# Designing a minibinder against a Sphingobacteriaceae Hpt domain protein

Target, an Hpt domain-containing protein: MSDDNNAPKIDIDLSYLSDVANGSTEFIIDMIDIFIDQTPLYVKQLGLAIQEKNWKTVADISHKIKPTLAFMGVIKARDDMEEIESNARSLENLDEIQSKFNDLEIICNHLFVRLQQLKKELQTKL

Starting binder, 66 residues: SEEEEEEEARAKVKEIVSLIKEARKKKLSSEQRRKLRSIKNELFSYLQSGEGSLDELIARARDLVD

The site was mostly helical, with a hydrophobic surface including target Val20, Phe27, Met31, Ile34 and Phe71, and the acidic Asp19, Glu26 and Asp30 alongside. The binder met it with its first two helices. All structures and binding changes here were computed by a structure prediction model, not measured.

## Round 1

Binder arginine 37, which had no stable target contact, went to leucine, and leucine 47, against target Tyr16 and Phe71, to valine. Predicted affinity was much lower. Leu37 made no lasting contact either, while Val47 kept only target Phe71, suggesting that the shorter side chain lacked reach.

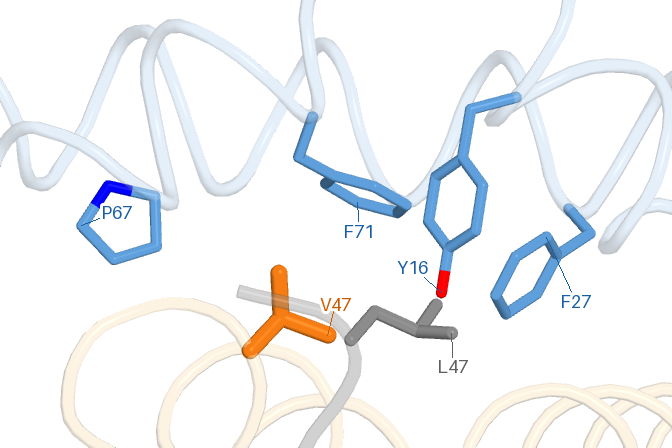
Leucine 47 to valine near target Tyr16 and Phe71, with the old side chain gray, the new one orange and target residues blue. These views use one predicted model apiece and draw its polar contacts as dashes; a bond that most other predictions lack is treated as absent in the text.

## Round 2

The binder mutations were lysine 14 to alanine, isoleucine 20 to methionine, asparagine 41 to phenylalanine and glutamine 48 to leucine. Lys14 had paired with target Asp19, Ile20 touched Phe27, Asn41 grazed Ile34 and Gln38, and Gln48 hydrogen-bonded to Thr68. Predicted binding was sharply reduced. The model could not place the binder reliably, leaving the cause unresolved.

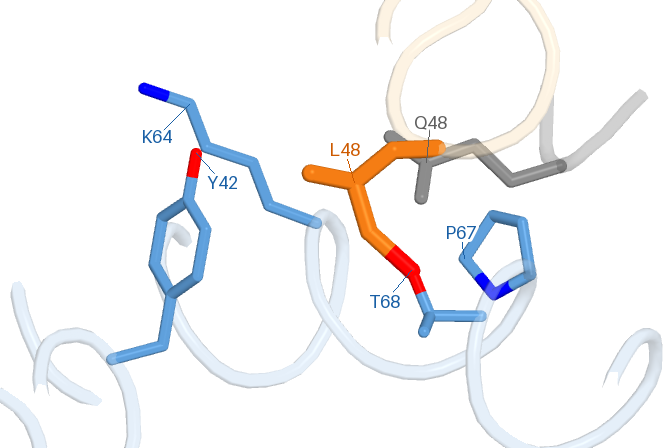
Glutamine 48 to leucine near target Lys64, Pro67 and Thr68.

## Round 3

Binder arginine 10, which touched target Tyr16 and paired with Asp19, became phenylalanine. Glutamine 48, hydrogen-bonded to target Thr68, became valine. Predicted binding was improved, making this the running best.

Phe10 lay against target Asp19 and Val20, and Val48 against Pro67, Thr68 and Phe71. Binder Leu47 gained target Val20, while binder Lys14 lost both Val20 and its Asp19 salt bridge. Added nonpolar packing probably outweighed the lost polar bonds, though neither mutation was tested alone.

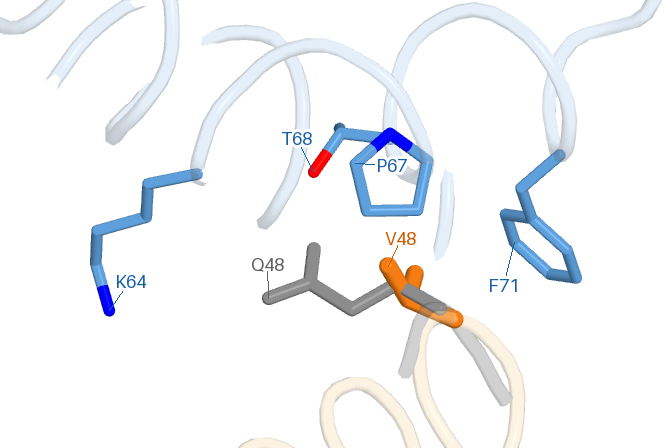
Glutamine 48 to valine beside target Pro67, Thr68 and Phe71.

## Round 4

This round changed binder phenylalanine 10 to tyrosine, isoleucine 20 to leucine, lysine 40 to asparagine and leucine 43 to phenylalanine. Phe10 had touched target Asp19 and Val20, Ile20 and Leu43 flanked Phe27, and Lys40 paired with Asp30. Together they were predicted to be strongly deleterious.

The binder shifted. Tyr10 hydrogen-bonded to the target backbone at Val20 and Ala21, Asn40 bonded to Gln38, and Leu20 and Phe43 moved to target Ile34 and Met31. The new hydrogen bonds apparently could not offset the disturbed packing and lost Asp30 pairing.

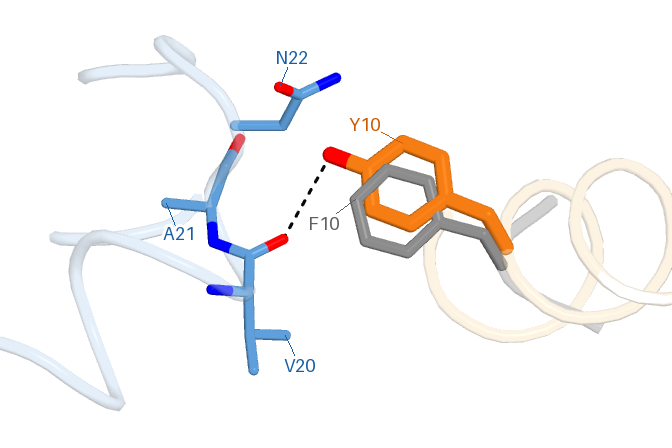
Phenylalanine 10 to tyrosine near target Val20, Ala21 and Asn22, with the two binders superimposed.

## Round 5

Binder lysine 40 went to arginine, leucine 43 to tyrosine, leucine 47 to alanine and valine 48 to tyrosine. Lys40 had paired with target Asp30, and the others covered the surface around Phe27 and Phe71. Predicted affinity was far lower, with no dependable docking. Bulky tyrosines beside a truncated position 47 may have spoiled the fit.

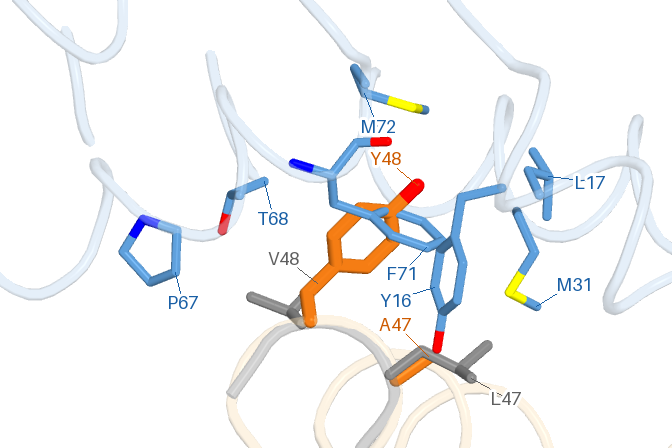
Valine 48 to tyrosine and leucine 47 to alanine, overlaid on the earlier complex near target Tyr16, Thr68 and Phe71.

## Round 6

The binder took lysine 14 to glutamate, arginine 24 to lysine, phenylalanine 44 to isoleucine and valine 48 to methionine. Lys14 had touched target Asn22, and Arg24 Glu26 and Asp30. Phe44 had spanned target Met31, Ile34, Phe35, Thr68 and Phe71, with Val48 alongside. The set was predicted to impair binding severely.

In a shifted complex, Glu14 touched target Val20 and Lys24 had no regular partner. Ile44 lost target Phe35, Thr68 and Phe71, and Met48 moved into much of the ring's former site, apparently a poor substitute.

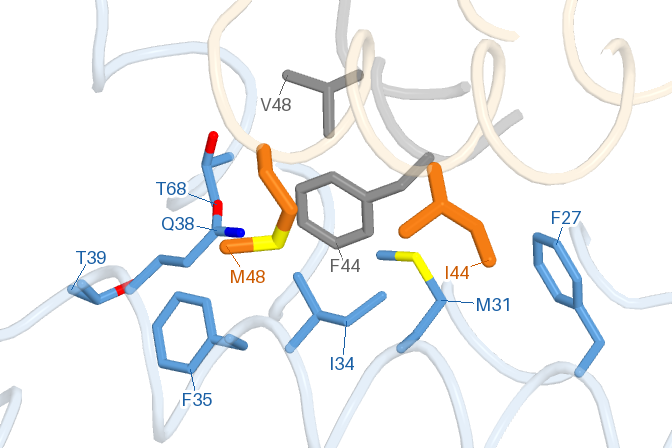
Phenylalanine 44 to isoleucine and valine 48 to methionine near target Met31, Ile34, Phe35 and Thr68.

## Round 7

Binder valine 13, grazing target Val20, became serine, and lysine 14, against target Asn22, became glutamine. Arginine 33 went to lysine and glycine 50 to arginine, neither having had a consistent contact. Predicted affinity was higher, and this became the running best.

Gln14 hydrogen-bonded to the backbone of target Asp19 and lay against Val20 and Asn22. Ser13 still grazed target Val20, Arg50 brushed Tyr16, and Lys33 stayed clear. The glutamine's amide offers a plausible explanation, but its effect was not isolated.

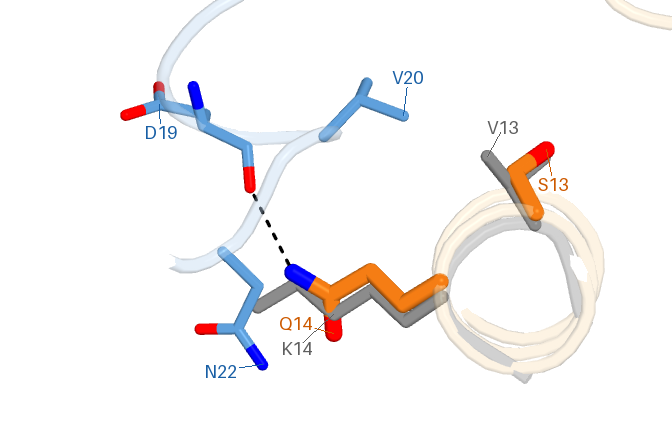
Lysine 14 to glutamine and valine 13 to serine near target Asp19, Val20 and Asn22.

## Round 8

The binder mutations were isoleucine 20 to threonine, arginine 24 to glutamate, leucine 43 to phenylalanine and leucine 47 to valine. Arg24 had paired with target Asp30, and the rest all touched Phe27. Predicted binding was greatly reduced.

Phe43 contacted target Val20 and Phe27, but Thr20 only skimmed Phe27 and Val47 left it. Glu24 sat near the like-charged target Asp30, and binder Phe44 lost target Phe71. Looser packing on both target rings probably contributed.

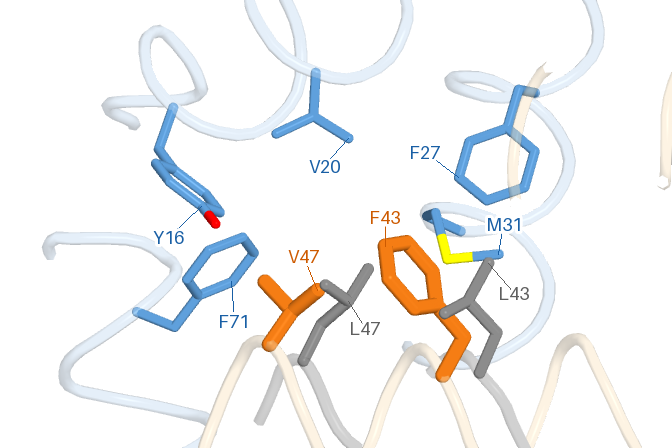
Leucine 47 to valine and leucine 43 to phenylalanine near target Val20, Phe27 and Phe71.

## Round 9

Binder phenylalanine 10 went to leucine, asparagine 41 to glutamine, phenylalanine 44 to alanine and leucine 47 to glutamate. Phe10 had touched target Asp19 and Val20, Asn41 touched Ile34, and the other two covered the hydrophobic center. The combination was predicted to be highly deleterious.

Leu10 and Gln41 kept their partners, but Ala44 retained only target Phe71. Glu47 hydrogen-bonded to target Tyr16 while bringing charge against Val20 and Phe71. Both the missing ring and that charge were likely costly.

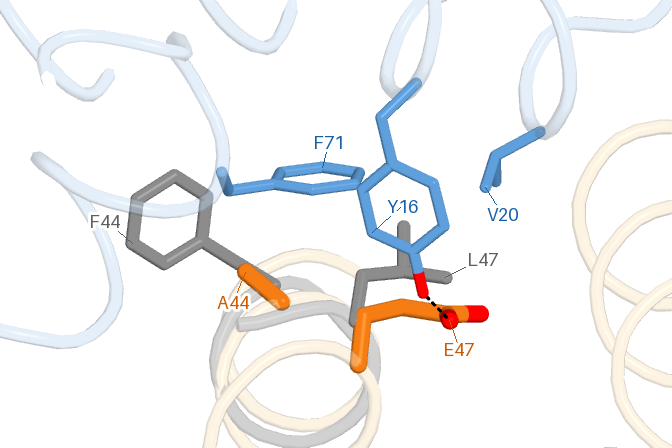
Phenylalanine 44 to alanine and leucine 47 to glutamate near target Tyr16, Val20 and Phe71, with the two binders superimposed.

## Round 10

Binder glutamine 14, bonded to the target Asp19 backbone, became histidine, and valine 48, against target Pro67, Thr68 and Phe71, became isoleucine. Predicted affinity was lower. Both kept their contacts, and binder Leu47 traded target Phe27 for Tyr16, so the contacts gave no clear explanation.

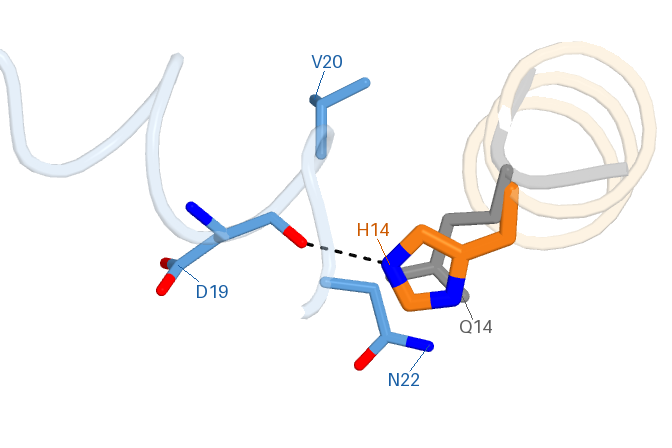
Glutamine 14 to histidine beside target Asp19, Val20 and Asn22.

## Round 11

Binder serine 13, grazing target Val20, went to alanine, and leucine 47, against target Val20, Phe27 and Phe71, to isoleucine. The pair was predicted to impair binding. Ala13 sat much as serine had, whereas Ile47 held only target Phe71. Branching close to the backbone probably suited this position less well.

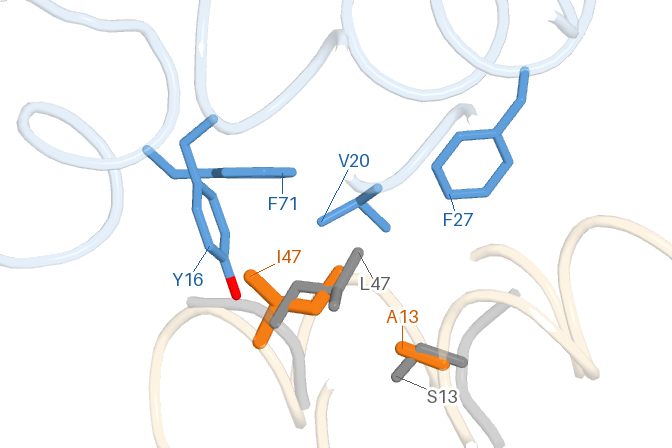
Leucine 47 to isoleucine and serine 13 to alanine near target Val20, Phe27 and Phe71.

## Round 12

Binder arginine 24, paired with target Asp30, became tyrosine, and phenylalanine 44, spanning target Met31 to Phe71, became isoleucine. Predicted binding was drastically reduced, and no convincing complex emerged. As in round 6, losing the ring was a plausible cause.

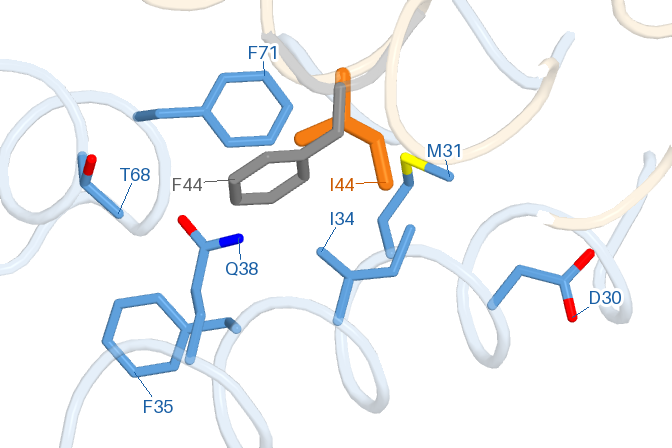
Phenylalanine 44 to isoleucine, overlaid on the earlier complex near target Met31, Ile34, Phe35 and Phe71.

## Round 13

Binder arginine 24, touching target Glu26 and paired with Asp30, went to glutamate, and arginine 50, brushing target Tyr16, to lysine. Predicted binding was essentially unchanged, so the running best stood.

Lys50 still brushed target Tyr16, and Glu24 faced the like charge of Asp30. This salt bridge therefore seemed dispensable, perhaps because it was exposed to water, which pointed to the other mutations in round 8.

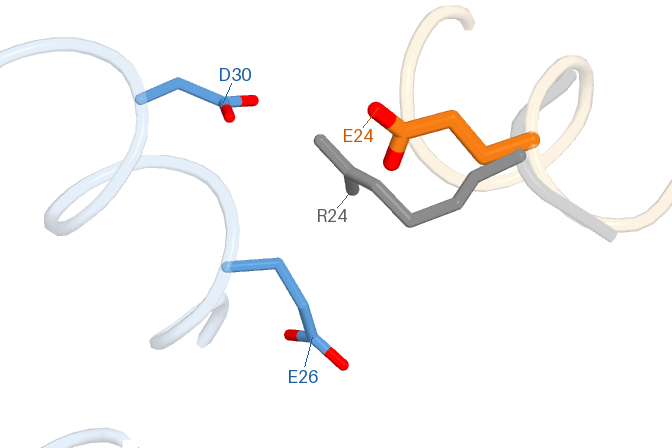
Arginine 24 to glutamate near target Glu26 and Asp30.

## Round 14

Binder lysine 40, paired with target Asp30, became histidine, and leucine 43, against target Phe27, became threonine. Predicted affinity was much lower, and the binder's placement was uncertain. Histidine is shorter and mostly uncharged, and threonine offers less nonpolar surface, so either could have mattered.

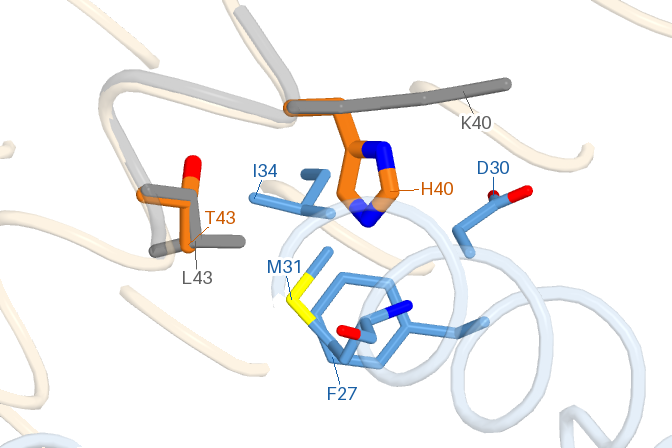
Lysine 40 to histidine and leucine 43 to threonine, overlaid on the earlier complex near target Phe27 and Asp30.

## Round 15

The binder took glutamine 14 to methionine, phenylalanine 44 to leucine, leucine 47 to phenylalanine and glutamate 51 to serine. Gln14 had bonded to target Asp19, Phe44 and Leu47 shared Phe71, and Glu51 grazed Lys64. These were predicted to impair binding heavily. No trustworthy structure resulted, but the swap at 44 and 47 hinted that shape mattered beyond hydrophobicity.

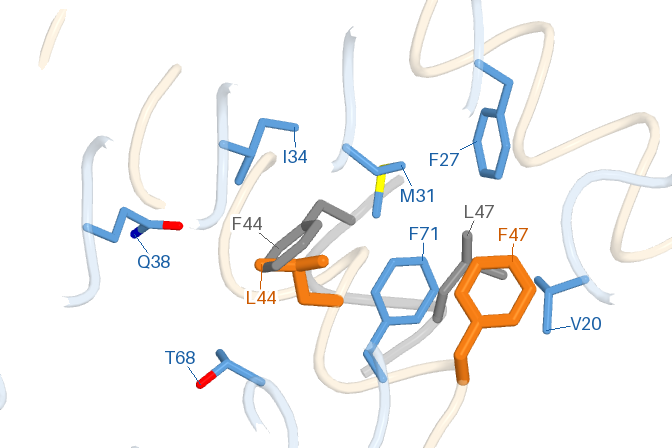
Phenylalanine 44 to leucine and leucine 47 to phenylalanine near target Phe27, Met31 and Phe71.

## Round 16

Binder glutamine 14 went to alanine, lysine 40 to arginine, leucine 43 to aspartate and phenylalanine 44 to asparagine. The first two had bonded to target Asp19 and Asp30, and the others covered Phe27 and the patch around Met31. Predicted binding was reduced steeply, with no credible arrangement found. Polar groups facing that hydrophobic surface were probably unfavorable.

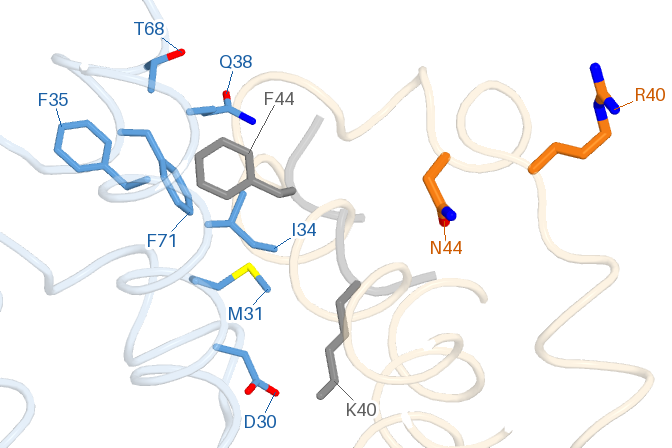
Phenylalanine 44 to asparagine and lysine 40 to arginine, overlaid on the earlier complex near target Asp30, Met31 and Phe71.

## What the target wants

The best design came from round 7, carrying Phe10 and Val48 from round 3 plus Ser13, Gln14, Lys33 and Arg50. Its interface was confidently modelled, and its predicted binding was far better than the starting binder's.

Final binder: SEEEEEEEAFAKSQEIVSLIKEARKKKLSSEQKRKLRSIKNELFSYLVSREGSLDELIARARDLVD

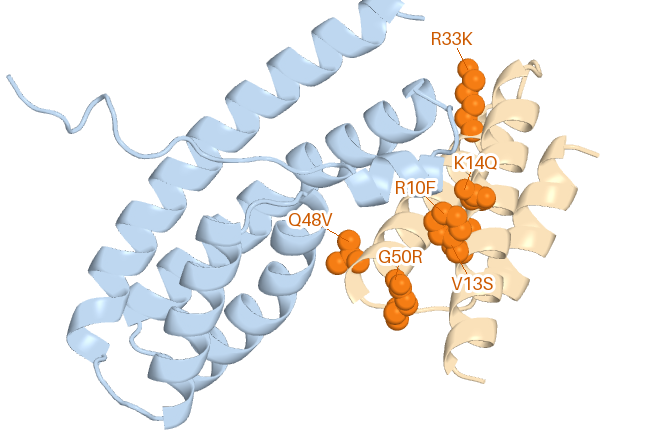
The final complex, with the target pale blue, the binder pale orange and side chains that differ from the start as orange spheres.

The predictions favor a closely fitted hydrophobic center: binder Phe44 across target Met31, Ile34, Phe35, Thr68 and Phe71, Leu47 bridging Val20, Phe27 and Phe71, and a compact Val48 by Pro67. Aliphatic binder Val17, Ile20 and Leu43 surround target Phe27. At the edges, they favor binder Phe10 on target Val20, Gln14 bonding to the Asp19 backbone, and Lys40 pairing with Asp30, while binder positions 24 and 50 appear more tolerant.

They argue against removing the ring at binder position 44, shortening or reshaping Leu47, and putting polar groups or extra rings into the center. Because mutations always came in groups, each single-position preference remains an inference.